The starting design is a 74-residue minibinder that lays its fourth strand along the target, 6-carboxy-5,6,7,8-tetrahydropterin synthase, with both of its helices adding contacts.

Target sequence: MEMITCTRRVQFCAGHRVLRHEGKCAHPHGHNYVALFTATTDALDDVGRVIDFSVLKDKLGGWIEKNWDHGFIYFDEDEDMRNIFTEGAIDRWKAFAMPSNPTAENMAHFLLHEVAPFVLAGSGVKVIEVRLWETENCYATARLESCGLIPVE

Starting design: DKEEELIEQALKVFSLFADKGLVDPDIGSVEYDPDTDQVKLIDADGKVLLLFGLDDDQYYFFFFYDEDDLDFFR

Here is the predicted structure of the unmutated complex.
Amino acid sequence: MEMITCTRRVQFCAGHRVLRHEGKCAHPHGHNYVALFTATTDALDDVGRVIDFSVLKDKLGGWIEKNWDHGFIYFDEDEDMRNIFTEGAIDRWKAFAMPSNPTAENMAHFLLHEVAPFVLAGSGVKVIEVRLWETENCYATARLESCGLIPVE
Amino acid sequence: DKEEELIEQALKVFSLFADKGLVDPDIGSVEYDPDTDQVKLIDADGKVLLLFGLDDDQYYFFFFYDEDDLDFFR
């Protein structure tokens, strides 16, 4: 069955700290991220689009701009980060506590499963893949897949 | 003054992380760029430790761990 998709690219920069198994020096640092959101719909619109690319920019890009861009992303169970960001003397900074270690893999997963359904609710459009570039050489991908059976519509 | 405020906040952020042992506490110099309103904390070897700035009335910062992180701003 043919699936028609479109992809929107969103750039942002963020700092993060990944909590390691050994508990050893997991130094905070930052990246220029590029997120590629691949979306689909059951029916193209009246001009033959999955959705207007500007809507993807506004919804997905808008969430990232508000919550992650120029921010610091940390695992909500990382006690050192929690102490810094919830008990620190600075009240004008941008921090985002994730429910998992903020690896590129987990960040892509979060965008796919939490952010995209939220910001696109009611649009008739679904993001099925997020590819998150952490550097120009490295990316992680989160993708919706069916188990060995293909739905027939 | 804006420069002095941003430098003070950058040093404060740095000390919060350094007090937890997350970064090397030794700062060699401080740079301020008035064109971007960004502060850099630099170690004795000339490596950037921290970039600090203001975006939409919120402070932001990035720690650098190796030389490749500097390509971040090209």

Residues belong to the binder unless marked as the target's. In the fourth strand, Y59 and F63 form backbone hydrogen bonds with target R92 and G30. F61 and the first helix cover a hydrophobic patch around target F72, I84, F85 and W93, while the second helix reaches target G30, H31 and N32. All structures and binding outcomes here are computed rather than measured. Each candidate is built on the running best, and its mutations carry forward only if it takes that place.

If you tried V23->A + F62->Q, what outcome for binding would you anticipate? Loop residue V23 rests on target P28, and F62 covers target C13, A14 and G15.

Prediction: A decline. A23 only grazes target H27, and Q62 hydrogen-bonds to the backbone of target G30. That bond probably cannot repay the lost nonpolar contact.

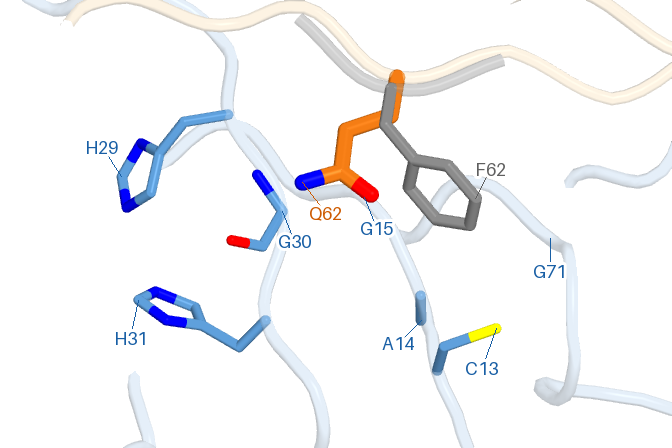
F62->Q near target C13, A14, G15 and G30, with the old side chain gray, the new one orange and target residues blue. In every panel, a dashed line is a polar contact in that particular model; the discussion ignores those that don't recur across predictions.

Does F17->D + F61->Y improve binding, or is it a liability? F17, in the first helix, meets target P28, F72, M81 and I84; F61 meets target F72, F85 and W93.

Prediction: It's a severe liability. The binder cannot be placed reliably, so its contacts are unknown. Burying a charge in the hydrophobic patch is a plausible cause, though the added hydroxyl may contribute.

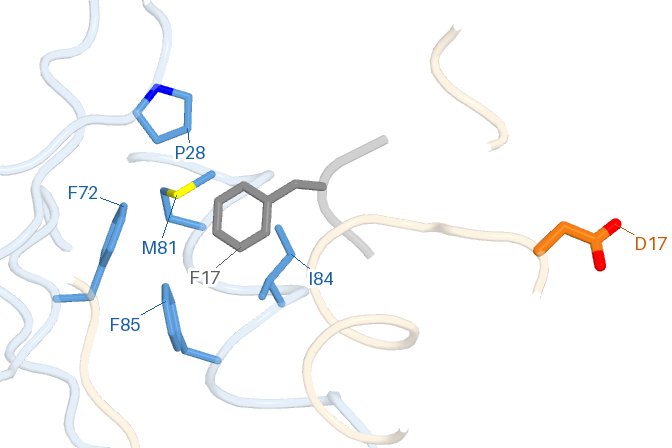
F17->D laid onto the earlier pose, among target P28, F72, M81 and I84.

Assuming Q9->K + Y59->R were built, would it beat the running best at binding? Q9, in the first helix, skims target I90; Y59 lies against target R92 and W93.

Prediction: Probably not; they'd be even. The binder shifts, and R59 hydrogen-bonds to the backbone of target K66 while approaching the like charge of target K94. Gains, including a salt bridge from D55 to that lysine, may offset the lost strand pairing.

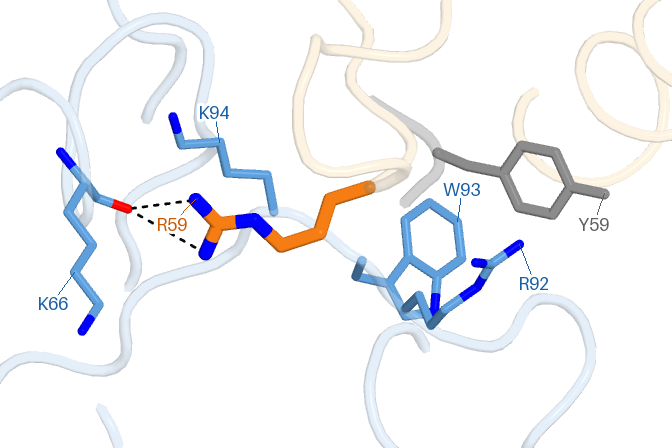
Y59->R near target K66, R92 and K94, with the old binder laid onto the new pose.

What would you anticipate from K12->M + F63->Y + F72->H? K12, in the first helix, touches target A89 and I90; F63 touches target P28; F72, in the second helix, covers target G30 through N32.

Prediction: A decline. M12 keeps the same neighbors, but Y63 moves to target H29 and loses its backbone bond, and H72 makes no lasting contact. Either loss could be responsible.

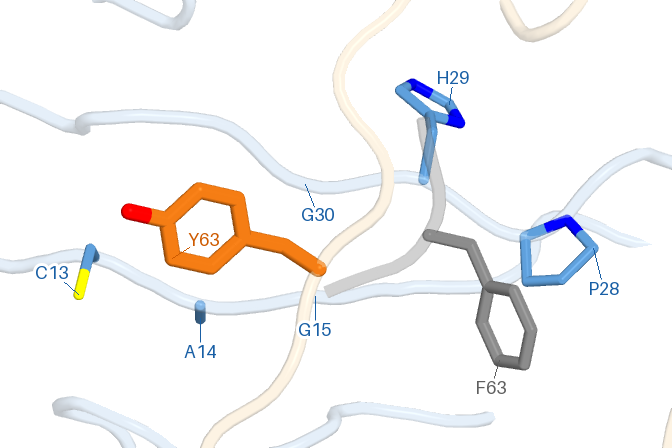
F63->Y beside target P28, H29 and G30.

Does Q58->L + L70->F improve binding, or is it a liability? Strand residue Q58 lies against target R92 and K94; L70, in the second helix, has no stable partner.

Prediction: It improves binding and becomes the running best. L58 keeps the same neighbors, while F70 takes over from F72 at target G30 through N32. Leucine may suit the aliphatic stems of arginine and lysine, but either mutation could supply the gain.

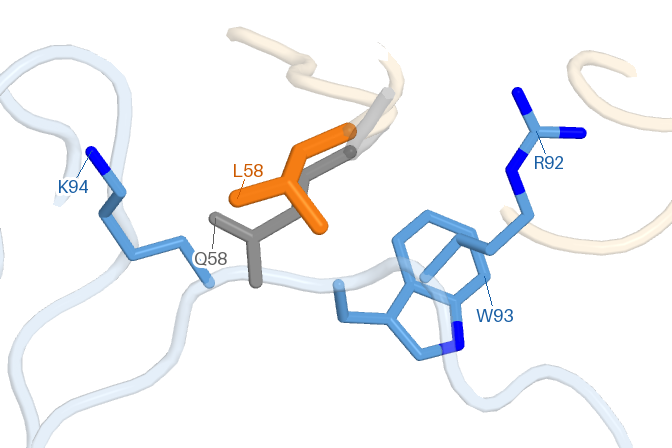
Q58->L beside target R92, W93 and K94.

Would a candidate with V13->I + F63->L beat the running best? V13, in the first helix, contacts target W93, and F63 contacts target P28.

Prediction: Probably not; it would fall short. Both replacements keep those partners, though V23 leaves target P28. The contacts explain little; perhaps an aromatic ring fits the proline better.

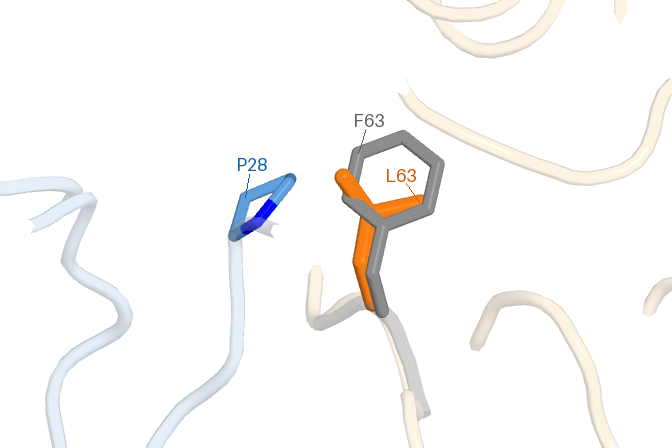
F63->L beside target P28.

If you tried L58->I + Y65->E + D69->E, what would you expect? L58 meets target R92 and K94, loop residue Y65 meets target H27, and D69, in the second helix, lacks a regular contact.

Prediction: An improvement, and the new running best. I58 contacts target R92 and W93, E65 hydrogen-bonds to target H29, and E69 stays free. Both the tryptophan contact and the histidine bond plausibly help.

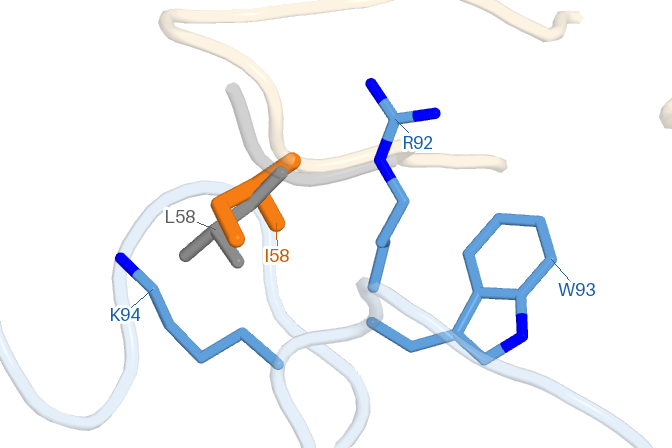
L58->I beside target R92, W93 and K94.

Is I58->Q + Y59->W + F72->S an improvement or a liability? I58 and Y59 both touch target R92 and W93, while F72 now covers target C13, G30 and H31.

Prediction: It's a liability. Neither Q58 nor W59 holds target W93, and S72 offers only a backbone bond to target N32. Reduced hydrophobic burial is the likely cost.

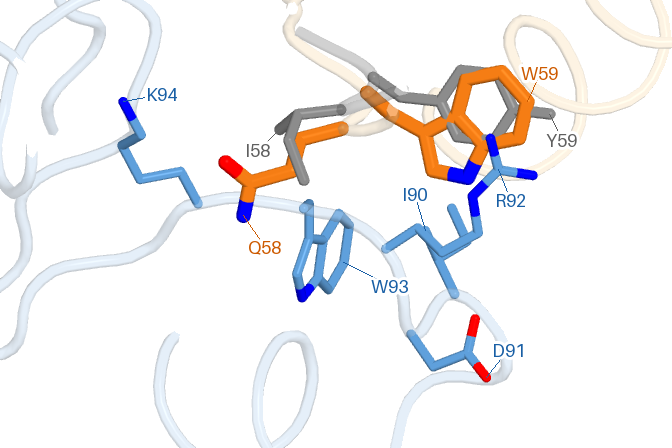
Y59->W + I58->Q near target I90, R92, W93 and K94.

Assuming D55->R + F72->Q were built, would it beat the running best? D55, in the third strand, brushes target H70, and F72 sits against target C13, G30 and H31.

Prediction: Most likely, yes, and it carries forward. R55 forms a salt bridge with target D69 and leans on target H70. Q72 makes little contact, but F73 reaches target G30 and E69 hydrogen-bonds to target H29. The charge pair, the rearranged helix contacts or both may account for the gain.

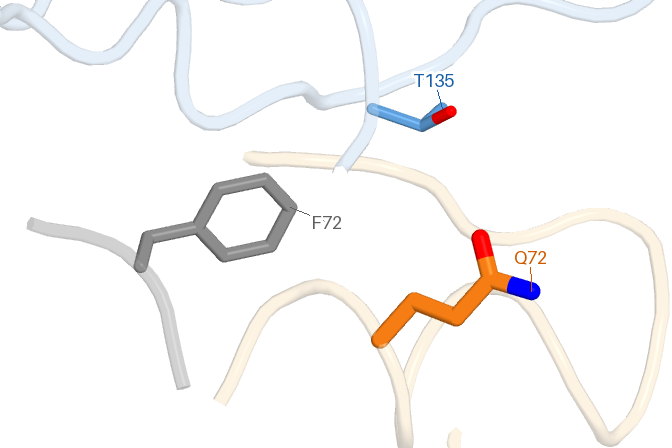
F72->Q near target T135, with the old binder laid onto the new pose.

What outcome would you anticipate for F62->Q + E65->D + F73->S? F62 covers target C13 through G15 and G30; E65 meets target H27 and H29; F73, in the second helix, covers target C13 and G30 through N32.

Prediction: A steep decline. Q62 keeps only target G30, D65 hardly reaches the surface, and S73 disengages. Glycine-containing surfaces expose flat backbone that rings cover well, so removing the phenylalanines probably matters.

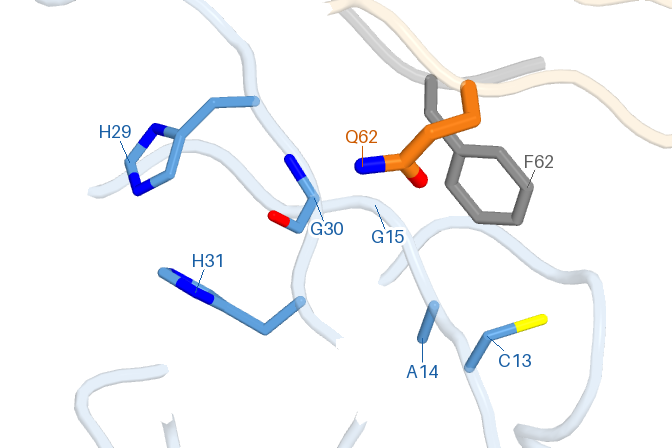
F62->Q near target C13, A14, G15 and G30.

Does V23->I + E69->D improve binding, or is it a liability? V23 touches target H27 and P28, and E69 hydrogen-bonds to target H29.

Prediction: It's a liability. I23 retains only target P28, D69 loses the histidine, and K20 loses its salt bridge to target D80. Aspartate may be too short here, and isoleucine may fit the loop less well.

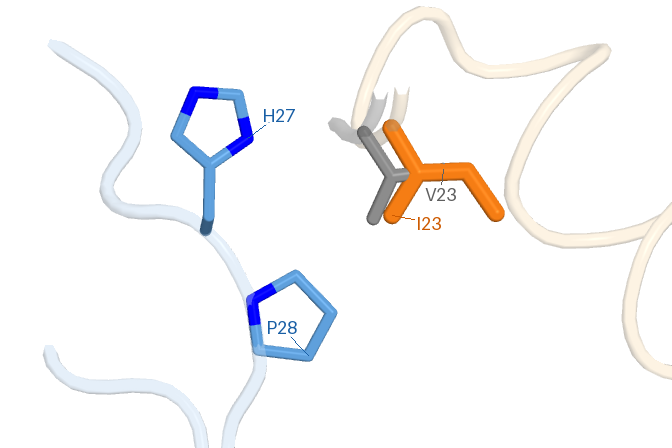
V23->I beside target H27 and P28.

Would L22->F + I58->L bind better than the running best? Loop residue L22 lightly borders target residues including R17, D80 and M81; I58 spans target R92 through K94.

Prediction: Probably not; it would fall far short. F22 presses against target R17, D80 and M81, but L58 misses target W93, and L16, V23 and F62 each lose contact with part of the site. The bulky ring may push its neighbors out of position.

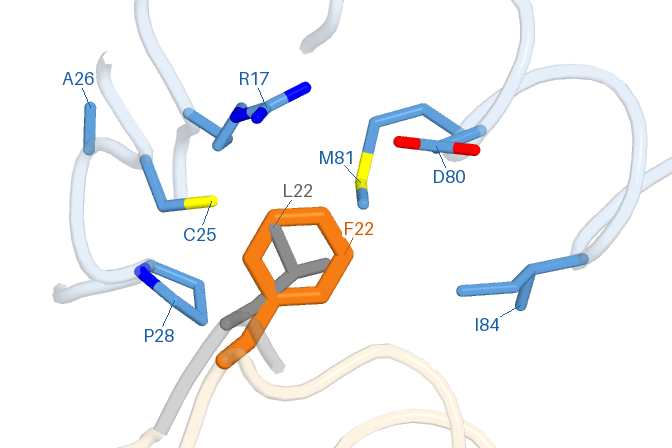
L22->F among target R17, P28, D80 and M81.

If you tried K12->H + E65->D, what would you anticipate? K12 now just grazes target A89, while E65 lies against target H27 and H29.

Prediction: A decline. H12 stays peripheral, D65 keeps only target H27, and E69 also lets go of target H29. Glutamate's extra reach seems useful beside these histidines.

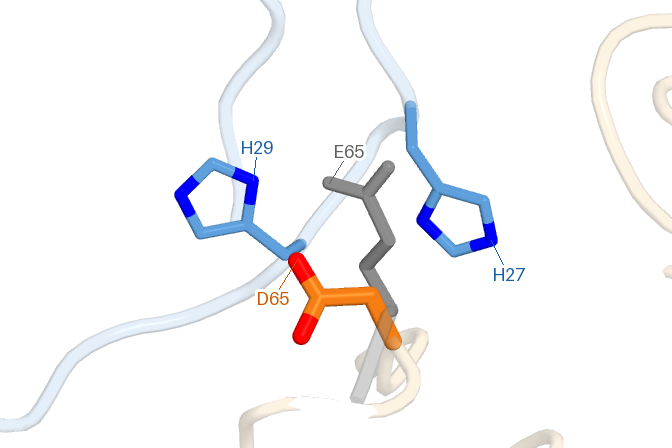
E65->D beside target H27 and H29.

Does K12->Y + G21->M + V23->N help binding or hurt it? K12 and loop residue G21 skim target A89 and C25 respectively; V23 rests on target H27 and P28.

Prediction: It hurts badly. No dependable placement emerges, so contacts cannot explain the result. Replacing glycine may strain the loop, and asparagine may suit the proline poorly.

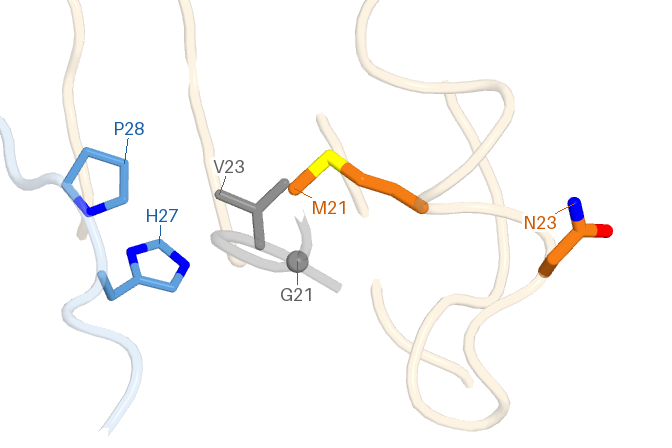
G21->M + V23->N laid onto the earlier pose, near target H27 and P28.

Assuming I27->V + Q38->T were built, would it beat the running best? Neither I27, in a loop, nor Q38, in the second strand, keeps contact with the target.

Prediction: Probably not; they'd be even. The replacements also stay off the interface, which likely explains the tie.

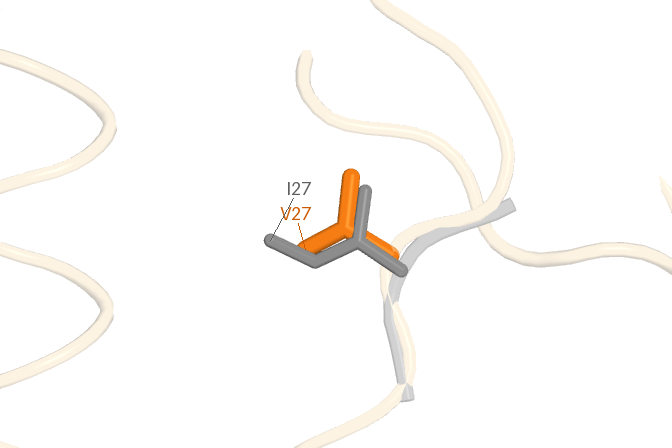
I27->V, with no target residue near enough to draw.

What would you expect from R55->D + E69->D? R55 pairs with target D69 and touches target H70; E69 bonds to target H29.

Prediction: A large decline. The salt bridge and histidine bond both disappear, and F73 loses its backbone bond to target N32. Short acidic side chains apparently reach neither partner, and D55 may also be repelled by target D69.

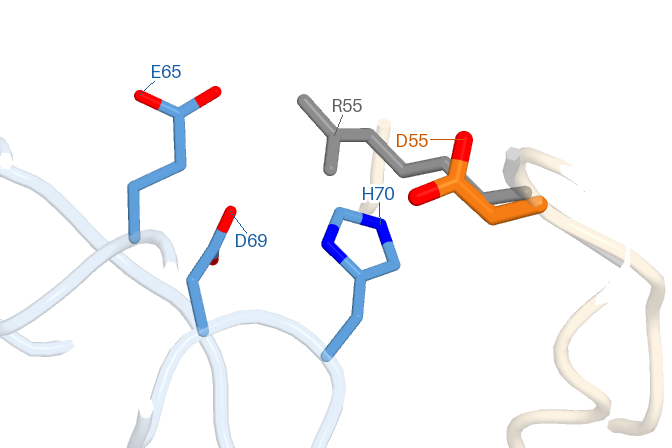
R55->D near target E65, D69 and H70.

Does L22->F + R74->E improve binding, or is it a liability? L22 sits loosely beside target R17, P28, D80 and M81, and terminal R74 brushes target N32.

Prediction: It's a major liability. F22 engages those neighbors and the E74 backbone bonds to target H70, but K20 loses its salt bridge and F52 leaves target W93. Both candidates carrying F22 fare poorly, suggesting crowding, although neither isolates it.

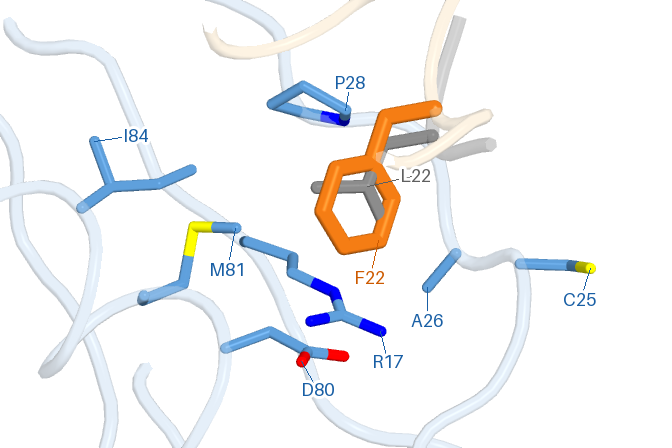
L22->F near target R17, P28, D80 and M81.

Would K20->R + F61->M + E65->M beat the running best? K20, in the first helix, pairs with target D80 and touches target I84; F61 meets target F72, F85 and W93; E65 meets target H27 and H29.

Prediction: Probably not; it would trail by a wide margin. R20 loses the salt bridge, and M65 loses target H29. M61 keeps its neighbors but may fill their aromatic pocket less well. Any of these could contribute.

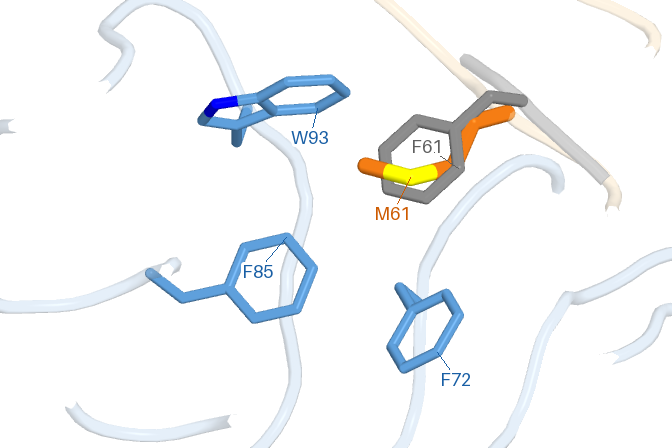
F61->M among target F72, F85 and W93.

The best design overall carries D55->R + Q58->I + Y65->E + D69->E + L70->F + F72->Q. Its interface is confidently modelled, and it is predicted to bind far better than the start.

Final design: DKEEELIEQALKVFSLFADKGLVDPDIGSVEYDPDTDQVKLIDADGKVLLLFGLRDDIYYFFFFEDEDEFDQFR

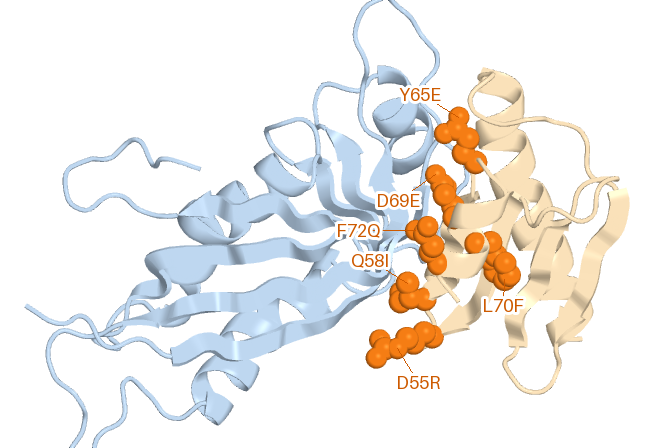
The final complex, with the target pale blue, the binder pale orange and side chains that differ from the start as orange spheres.

For this target, the predictions favor a strand that bonds through its backbone to target R92 and G30 and presents aromatic side chains from Y59 through F63. They favor nonpolar cover for the patch around target F72, I84 and W93, supplied by V13, L16, F17, F52, I58 and F61, along with compact V23 at target P28 and a second-helix phenylalanine, finally F73, over target G30 through N32. At the edges, they favor positive K20 and R55 opposite target D80 and D69, and glutamates at binder positions 65 and 69 beside target H29.

They disfavor polar replacements for F17, V23, F62 or F73, extra bulk at binder position 22, and shortening those glutamates to aspartate. Because the mutations come in groups, each single-position preference remains an inference.